The nanobody in this study covers a largely hydrophobic surface of its target, where a helix lies beside the C-terminal strand. The target is a DsrH-like protein from an unclassified Methanothrix, possibly a single domain of it. Every structure and every effect on binding here is a computed estimate, and none is measured.

Target sequence: MDVFLLTKPPKSERSELCLKLLVRSERSRLYLAGDGVYHLLSQAGEIPPSCDVLACKEDVAARGVVPSGRAEVLDEFYDNLVEEVMESTGRFFSF

Starting nanobody: DVQLVESGGGLVQPGGSLRLSCAASESHWGPSYEAWYRQGPGEQRELVAVIAGYITMRYADSVKGRFTISRDNAKNMVYLLMSNLRPEDTAVYYCNRDPMYPWGQGTQVTVSS

Co-folded model of the target and the binder:
Amino acid sequence: MDVFLLTKPPKSERSELCLKLLVRSERSRLYLAGDGVYHLLSQAGEIPPSCDVLACKEDVAARGVVPSGRAEVLDEFYDNLVEEVMESTGRFFSF
Amino acid sequence: DVQLVESGGGLVQPGGSLRLSCAASESHWGPSYEAWYRQGPGEQRELVAVIAGYITMRYADSVKGRFTISRDNAKNMVYLLMSNLRPEDTAVYYCNRDPMYPWGQGTQVTVSS
């Protein structure tokens, strides 16, 4: 399982790189925090259907983003992220 | 992105303490993920400590209770306070935000009597 943390908004250089690497991953989980939660407003198809998407509850609420069924909204977002990174045998990418 | 530079290593006796520093070249605001890794002689690089968001901190079992990671956002610094050092803590220590980004030179910690 490859793990991706994305904190930058859509159309930024970091976000474009993240999405390019995401499509190259066979099995991935995308953690959205900060301005990264705005990717939930992006058009369908940017994030591969095989990718699990998780979002920080506080950051979603603070920005007025209405969660879709695409992403799981987590209360203990960073605890979940770190536990997975420390337990995962896959790669970790942070944007 | 931001270049991270490690410092604060040195030679210390068993039971001693050191504080490692990780300096960022630019300000970073908002949520972040920073980690310390180490690589001993002939070993693979291993994760030692993580600080994420504002309050989440985790440690490798081998260092729990002895090492403390912290962040000073005003100074763009991440620290690793190492206490009760043992010979097996001898390694080059690295800080990183993205393990796929090029690693720095690290800072050598040597624990020897």
């Amino acid at each position: 399982m490859d793990v991706f943390l994305l904190t930058k908004p859509p159309k930024s250089e970091r976000s474009e790189l993240c999405l390019k690497l995401l499509v190259r991953s066979e099995r991935s989980r995308l953690y959205l925090a900060g301005d990264g939660v705005y990717h939930l407003l992006s058009q369908a198809g940017e994030i591969p259907p095989s990718c699990d998407v998780l979002a920080c509850k506080e950051d979603v609420a603070a920005r007025g983003v209405v969660p879709s069924g695409r992403a799981e909204v987590l209360d203990e977002f960073y605890d979940n992220l770190v536990e997975e990174v420390m337990e995962s045998t896959g790669r970790f990418f942070s944007f | 992105d931001v270049q991270l530079v490690e410092s604060g290593g040195g030679l210390v006796q068993p039971g001693g303490s050191l504080r490692l520093s990780c300096a960022a070249s630019e300000s970073h605001w908002g949520p972040s993920y920073e980690a310390w890794y180490r690589q001993g002689p002939g070993e693979q690089r291993e994760l030692v400590a993580v600080i994420a968001g504002y309050i989440t901190m985790r440690y490798a079992d081998s260092v729990k209770g002895r090492f403390t990671i912290s962040r000073d956002n005003a100074k763009n610094m991440v620290y690793l306070l190492m206490s009760n050092l043992r010979p097996e803590d001898t390694a080059v220590y690295y800080c990183n935000r993205d393990p796929m980004y090029p690693w720095g030179q690290g800072t050598q910690v040597t624990v020897s009597s």

Numbering is sequential along each chain and follows no antibody scheme. All mutations are in the binder. Each variant is made from and compared with the template, the best design so far.

## Variant 1

Which way does p.Arg58Gln + p.Met100Gly shift affinity for the target?

Prediction: Downward; affinity likely drops, and the variant has no reliable placement. In the template, Arg58 in CDR2 forms a salt bridge with target Asp79 and lies against Val82 and Met86. Met100 in CDR3 rests on target Arg91 and Phe93. Glutamine lacks the charge and glycine the side chain, so either loss could matter.

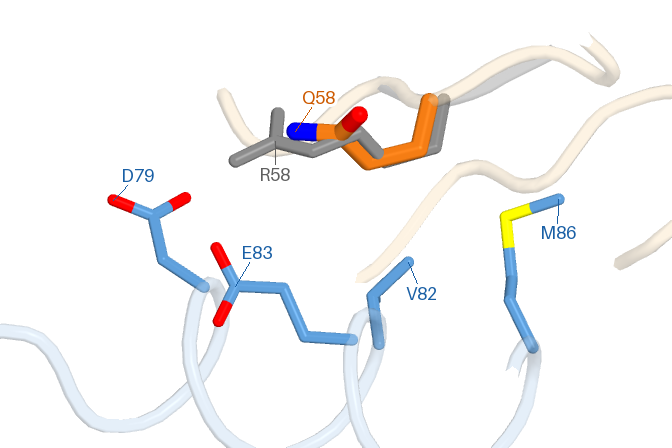
The p.Arg58Gln site with target Asp79, Val82, Glu83 and Met86, with the old side chain gray, the new one orange and target residues blue. Here and below, any dashes link polar atoms that lie close in one sampled model; the text counts only contacts that most of the models share.

## Variant 2

Is p.Pro31Ile + p.Thr56Ser + p.Arg97Leu an improvement on the template?

Prediction: No, a step backward, with the binding geometry uncertain. The template's Pro31, in CDR1, contacts target Tyr78, while Arg97 only grazes the strand. Its Thr56 sits against target Tyr78, Asp79 and Val82 and hydrogen-bonds to Asp79. Serine keeps the hydroxyl but lacks the methyl group, which may weaken that packing.

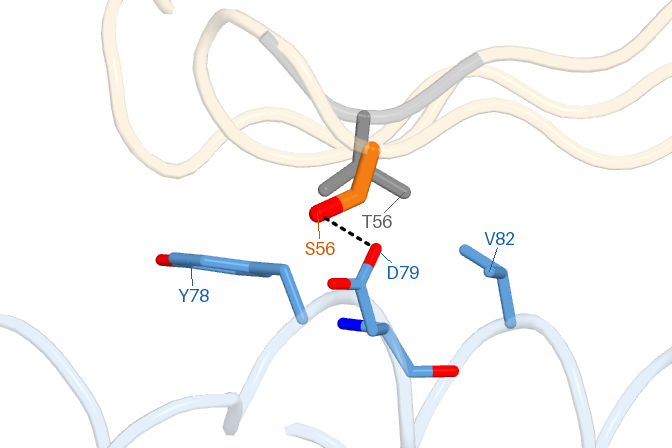
The p.Thr56Ser site with target Tyr78, Asp79 and Val82.

## Variant 3

Up, down or flat: binding after p.Tyr33Leu + p.Asp98Asn?

Prediction: Up. Leu33 keeps tyrosine's contact with target Phe92 and adds a hydrogen bond from its backbone to Ser94. Asn98 merely brushes the strand where aspartate packed on target Phe93 and Ser94.

Binder Ala35 and Tyr37 now reach target Phe92, and binder Asp1 pairs with target Arg14. The polar bonds to target Asp79 disappear, as does binder Ala52's contact with Tyr78. The smaller leucine may let the binder settle around Phe92, though neither mutation is tested alone. This variant becomes the template.

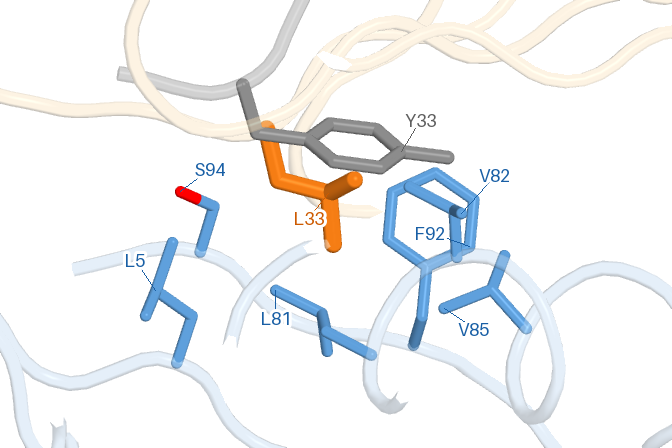
The p.Tyr33Leu site with target Leu5, Leu81, Val82, Val85, Phe92 and Ser94.

## Variant 4

In which direction does p.Gly53Asn + p.Arg97Val move affinity?

Prediction: Neither; affinity is likely about unchanged. Asn53 packs against target Tyr78, which glycine hardly reached, and binder Ala52 and Val50 add helix contacts. Val97, however, gives up arginine's packing and backbone hydrogen bond with target Ser94. The binder's Leu33 hydrogen bond and Asp1 salt bridge also go. Gains and losses appear to cancel, and the template stays.

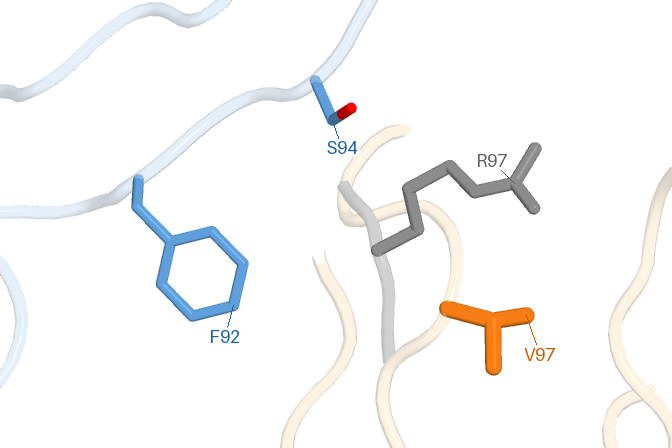
The p.Arg97Val site with target Phe92 and Ser94.

## Variant 5

Does p.Gly53Phe + p.Tyr101Arg improve on the template?

Prediction: No, it falls behind. Phe53 gains packing on target Tyr78, but Arg101, replacing a tyrosine that skimmed target Leu17, lands near target Arg14. Binder Asp1 loses its salt bridge to that arginine, and contacts with target Ser94 thin out. Repulsion between the positive charges plausibly contributes, even as binder Arg58 regains target Asp79.

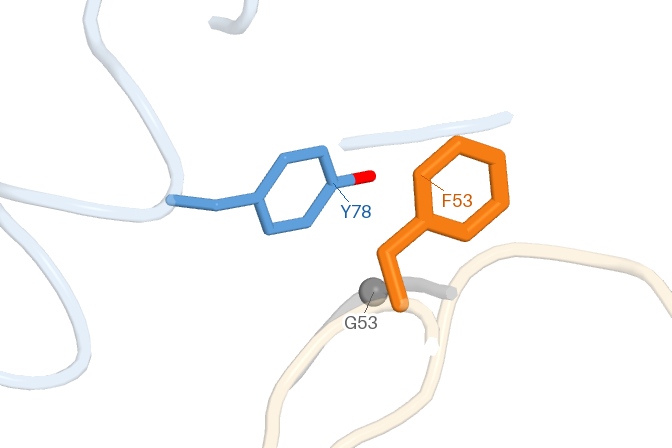
The p.Gly53Phe site with target Tyr78.

## Variant 6

Does binding go up, go down or stay flat after p.Ser32Lys + p.Leu33Gly + p.Pro99Ile?

Prediction: Sharply down, with no trustworthy model of the complex. The template's Leu33 contacts target Phe92, and its Pro99 contacts Phe92 and Phe93. Glycine removes a hydrophobic side chain and isoleucine frees a constrained backbone. Lysine puts a long, charged group where serine lightly touched target Leu5 and Ser94. Any of these could unsettle the fit against the strand.

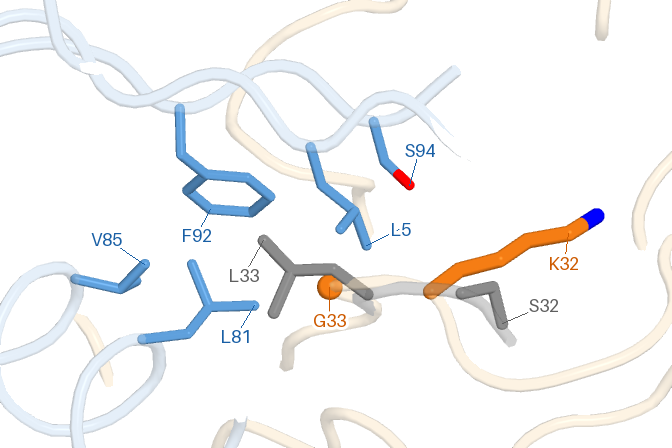
The p.Leu33Gly and p.Ser32Lys sites, laid onto the template's pose, with target Leu5, Leu81, Val85, Phe92 and Ser94.

## Variant 7

How does p.Pro31Ser + p.Pro99Tyr shift affinity?

Prediction: Downward; affinity likely falls. Ser31 scarcely meets target Thr7 and Tyr78, where proline packed. Tyr99 keeps the contact with target Phe93, adds Arg91, and trades packing on Phe92 for a backbone-to-backbone hydrogen bond. Binder Arg97 also stops packing on target Ser94. The lost packing, or tyrosine's bulk, may outweigh the new bond.

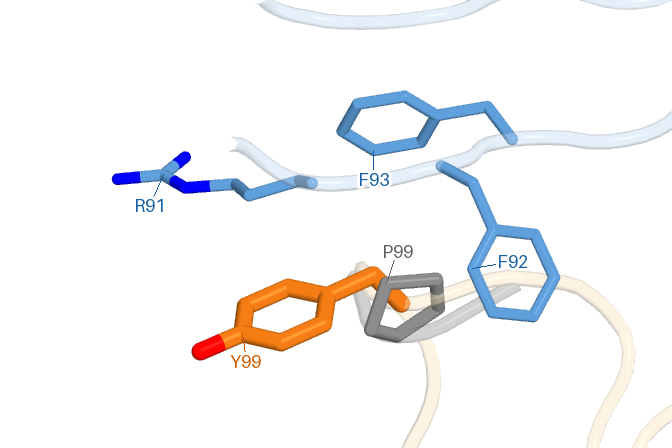
The p.Pro99Tyr site with target Arg91, Phe92 and Phe93.

## Variant 8

Is p.Leu33Tyr + p.Tyr59Arg + p.Asn96Thr better than the template?

Prediction: No, a large step backward, and its position on the target is unresolved. The template's Tyr59 and Asn96 only graze target Met86 and Phe92, respectively. Replacing Leu33 with tyrosine may crowd Phe92, but the starting design docks with Tyr33, so that alone is an incomplete explanation.

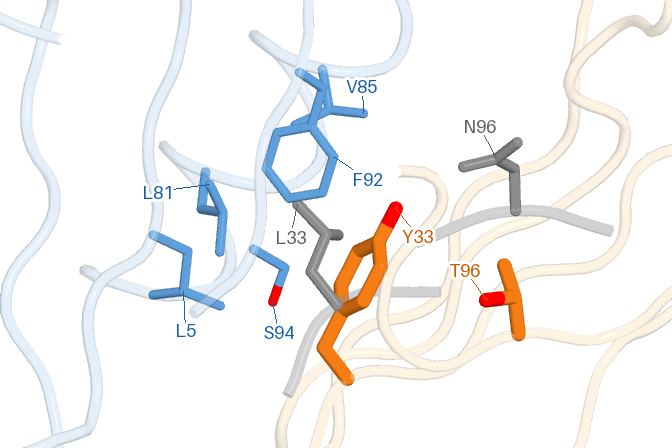
The p.Leu33Tyr and p.Asn96Thr sites with target Leu5, Leu81, Val85, Phe92 and Ser94.

## Variant 9

Up, down or flat: binding with p.Ser32Asp + p.Pro99Ser + p.Met100Phe?

Prediction: Up. In place of proline's packing on target Phe92, Ser99 hydrogen-bonds to that residue's backbone through both its own backbone and its hydroxyl. It also contacts target Arg91 and Phe93. Phe100 extends methionine's contact with target Leu21 to Leu17 and Phe93, while Asp32, like serine, touches only lightly. Binder Asn98 gains a hydrogen bond to the backbone of target Ser94, though binder Arg97 stops packing there.

A small polar residue seems suited to the exposed strand backbone, and an aromatic ring to the hydrophobic patch beside it. All three mutations carry forward in the new template.

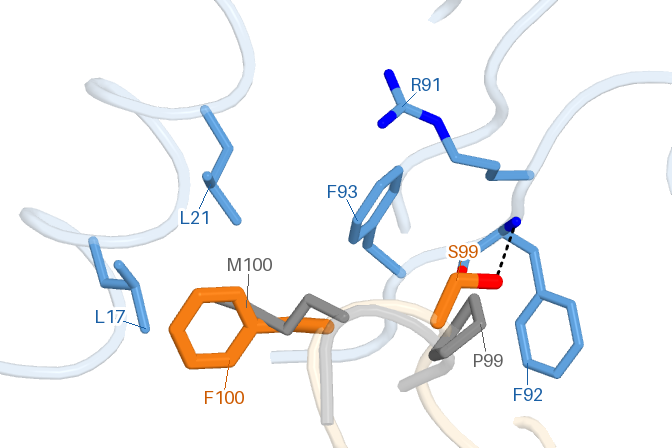
The p.Pro99Ser and p.Met100Phe sites with target Leu17, Leu21, Arg91, Phe92 and Phe93.

## Variant 10

Which way does affinity move with p.Pro31Asp + p.Thr56Val + p.Arg58Gly?

Prediction: Steeply downward; affinity likely drops far, and no dependable docking emerges. Glycine removes the side chain with which Arg58 pairs with target Asp79 and covers Val82 and Met86. Valine takes away Thr56's hydroxyl beside Asp79, and aspartate adds charge where Pro31 skims target Leu5, Thr7 and Tyr78. A weakened hold on the helix is a plausible cause.

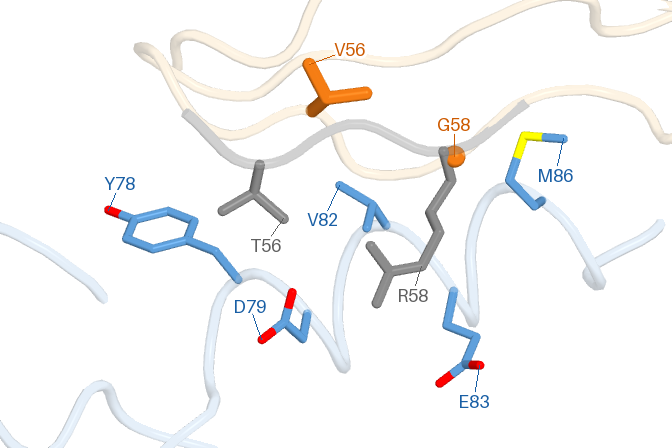
The p.Arg58Gly and p.Thr56Val sites, laid onto the template's pose, with target Tyr78, Asp79, Val82, Glu83 and Met86.

## Variant 11

Is p.Thr56Val + p.Asn98Asp an advance on the template?

Prediction: No, a major setback that leaves the pose in doubt. The template's Thr56 lies against target Tyr78, Asp79 and Val82, and its Asn98 contacts Phe93 and bonds to the Ser94 backbone. Both replacements preserve shape but remove a hydrogen-bond donor, and aspartate adds charge. Polarity may therefore matter here, although the two effects cannot be separated.

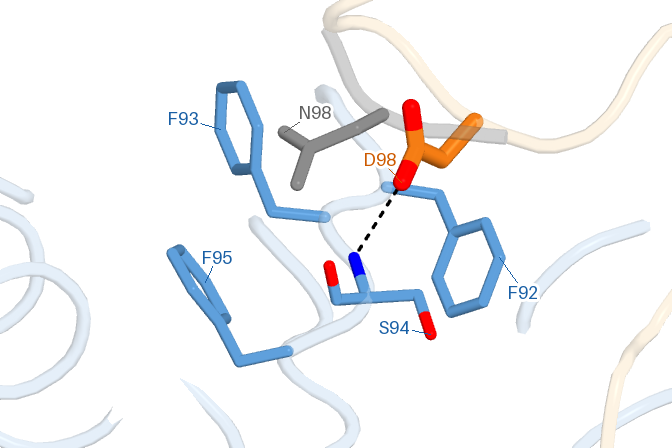
The p.Asn98Asp site with target Phe92, Phe93, Ser94 and Phe95.

## Variant 12

Does p.Leu33Ile + p.Ile55Asp + p.Tyr59Pro send binding up, down or neither?

Prediction: Up. The template's Leu33 contacts target Leu81, Val85 and Phe92. Ile33 keeps Leu81 and Phe92 and exchanges Val85 for Leu5 and Ser94, so branching nearer the backbone may suit this hollow.

Binder position 55 has no stable contact before or after, and Pro59, like tyrosine, only brushes target Met86. Binder Ala60 takes over from Val50 in packing on Met86, and binder Asn96 loses its packing on target Phe92. The three mutations share the credit and form the new template.

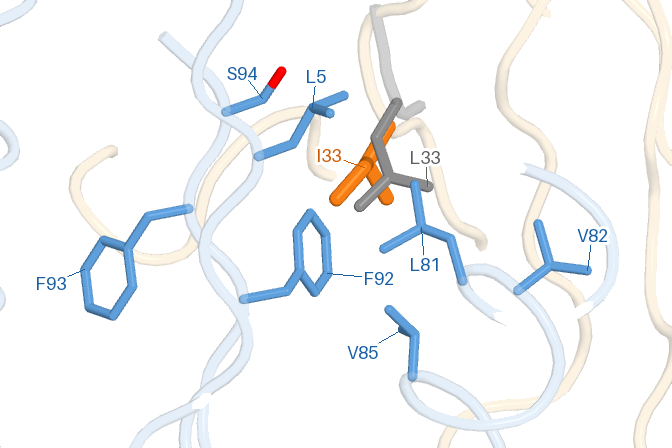
The p.Leu33Ile site with target Leu5, Leu81, Val82, Val85, Phe92, Phe93 and Ser94.

## Variant 13

In which direction does p.Pro31Asp + p.Tyr54Phe + p.Pro59Tyr shift affinity?

Prediction: Downward; affinity likely declines. Asp31 replaces proline's packing on target Thr7 and Tyr78 with a hydrogen bond to Tyr78, which Phe54 also newly contacts. Tyr59 still only grazes target Met86. Binder Ala60 yields Met86 to Val50, which leaves target Val85, and binder Arg58 loses its salt bridge, which in this template is with target Glu83. These losses may outweigh the gains at Tyr78.

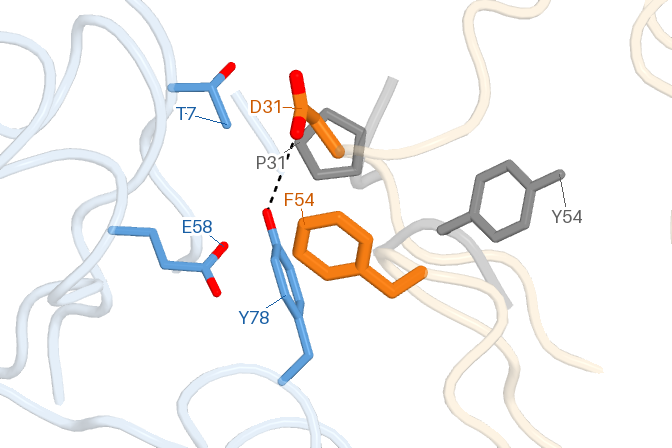
The p.Pro31Asp and p.Tyr54Phe sites with target Thr7, Glu58 and Tyr78.

## Variant 14

Does p.Ile33Leu + p.Ala52Thr do better than the template?

Prediction: No, it does far worse. Leu33 retains target Leu81 and Phe92 but loses Leu5 and Ser94. Thr52 presses on target Tyr78, which alanine only skimmed, while binder Val50 and Ala60 lose target Val85 and Met86. Leucine serves in earlier templates, so threonine's extra bulk may be nudging the helix away, but the contacts do not fully explain so large a drop.

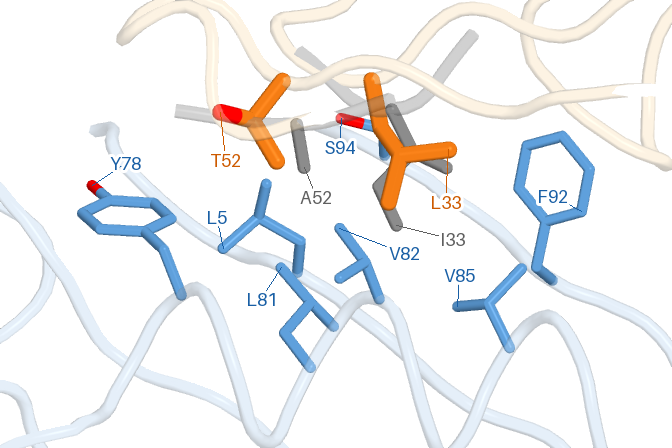
The p.Ile33Leu and p.Ala52Thr sites with target Leu5, Tyr78, Leu81, Val82, Val85, Phe92 and Ser94.

## Variant 15

Up, down or flat: binding after p.Pro31Ile + p.Ala52Ile + p.Arg97Trp?

Prediction: Far down. Ile31 abandons target Thr7 and Tyr78, and Trp97, like arginine, hardly engages the strand. Ile52 packs against target Tyr78, Leu81 and Val82, which alanine only brushed. Yet binder Ile33 loses target Leu81, Leu47 loses Val85 and Thr56 loses Asp79. As in variant 14, a larger residue at 52 may gain contacts at its neighbors' expense.

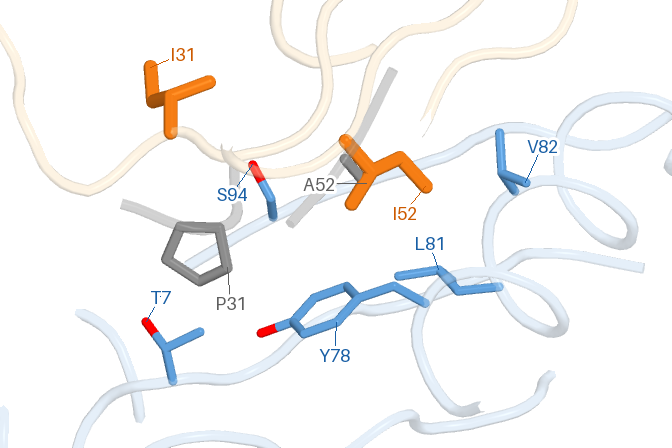
The p.Ala52Ile and p.Pro31Ile sites with target Thr7, Tyr78, Leu81, Val82 and Ser94.

## Variant 16

Which way does p.Pro31Asp + p.Arg58Gly shift affinity?

Prediction: Strongly downward; affinity likely plunges, with no convincing placement. The template's Pro31 rests on target Thr7 and Tyr78, and its Arg58 covers Val82 and Met86 while pairing with Glu83. Variant 13 docks with Asp31, so suspicion falls more on the missing arginine, which is never tested alone.

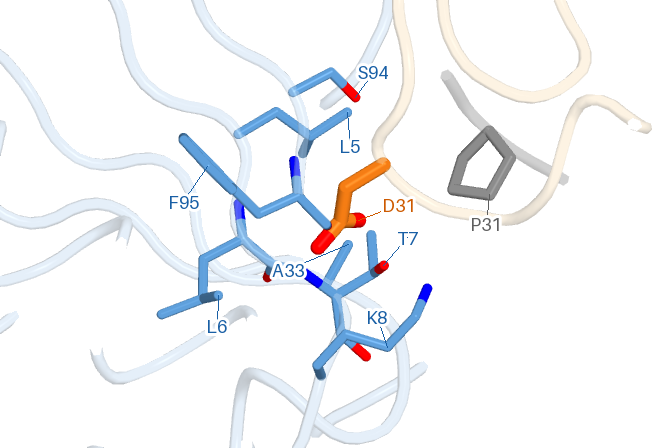
The p.Pro31Asp site, laid onto the template's pose, with target Leu5, Thr7, Lys8, Ala33, Ser94 and Phe95.

## What the predictions favor

The best design is variant 12, which has a confidently modelled interface and is predicted to be far better than the start. It carries p.Ser32Asp + p.Tyr33Ile + p.Ile55Asp + p.Tyr59Pro + p.Asp98Asn + p.Pro99Ser + p.Met100Phe.

Final nanobody: DVQLVESGGGLVQPGGSLRLSCAASESHWGPDIEAWYRQGPGEQRELVAVIAGYDTMRPADSVKGRFTISRDNAKNMVYLLMSNLRPEDTAVYYCNRNSFYPWGQGTQVTVSS

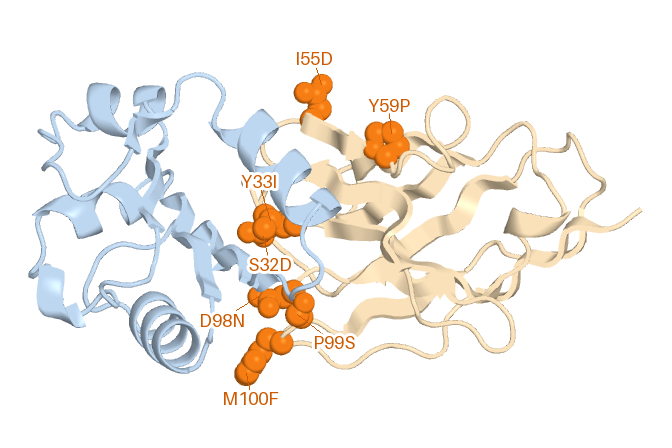
The whole final complex, with the target pale blue, the binder pale orange and side chains that differ from the start as orange spheres.

Because the mutations come in groups, each preference is an inference. Between helix and strand, the predictions favor a branched aliphatic residue at binder position 33, with Ala35 and Tyr37 also surrounding target Phe92. Along the strand, they favor polar side chains: binder Ser99 and Asn98 bond to the backbone of target Phe92 and Ser94, and binder Asp32 bonds to Ser94. An aromatic residue at binder position 100 suits target Leu21 and Phe93.

On the helix, binder Leu47, Val50 and Ala60 cover target Val82, Val85 and Met86, while binder Pro31 and Thr56 flank target Tyr78. Binder Arg58 supplies both packing and a positive charge for target Asp79 or Glu83.

The predictions disfavor variants that replace binder Pro31, Thr56 or Arg58, enlarge Ala52, strip the side chain from position 33 or bring a positive charge near target Arg14.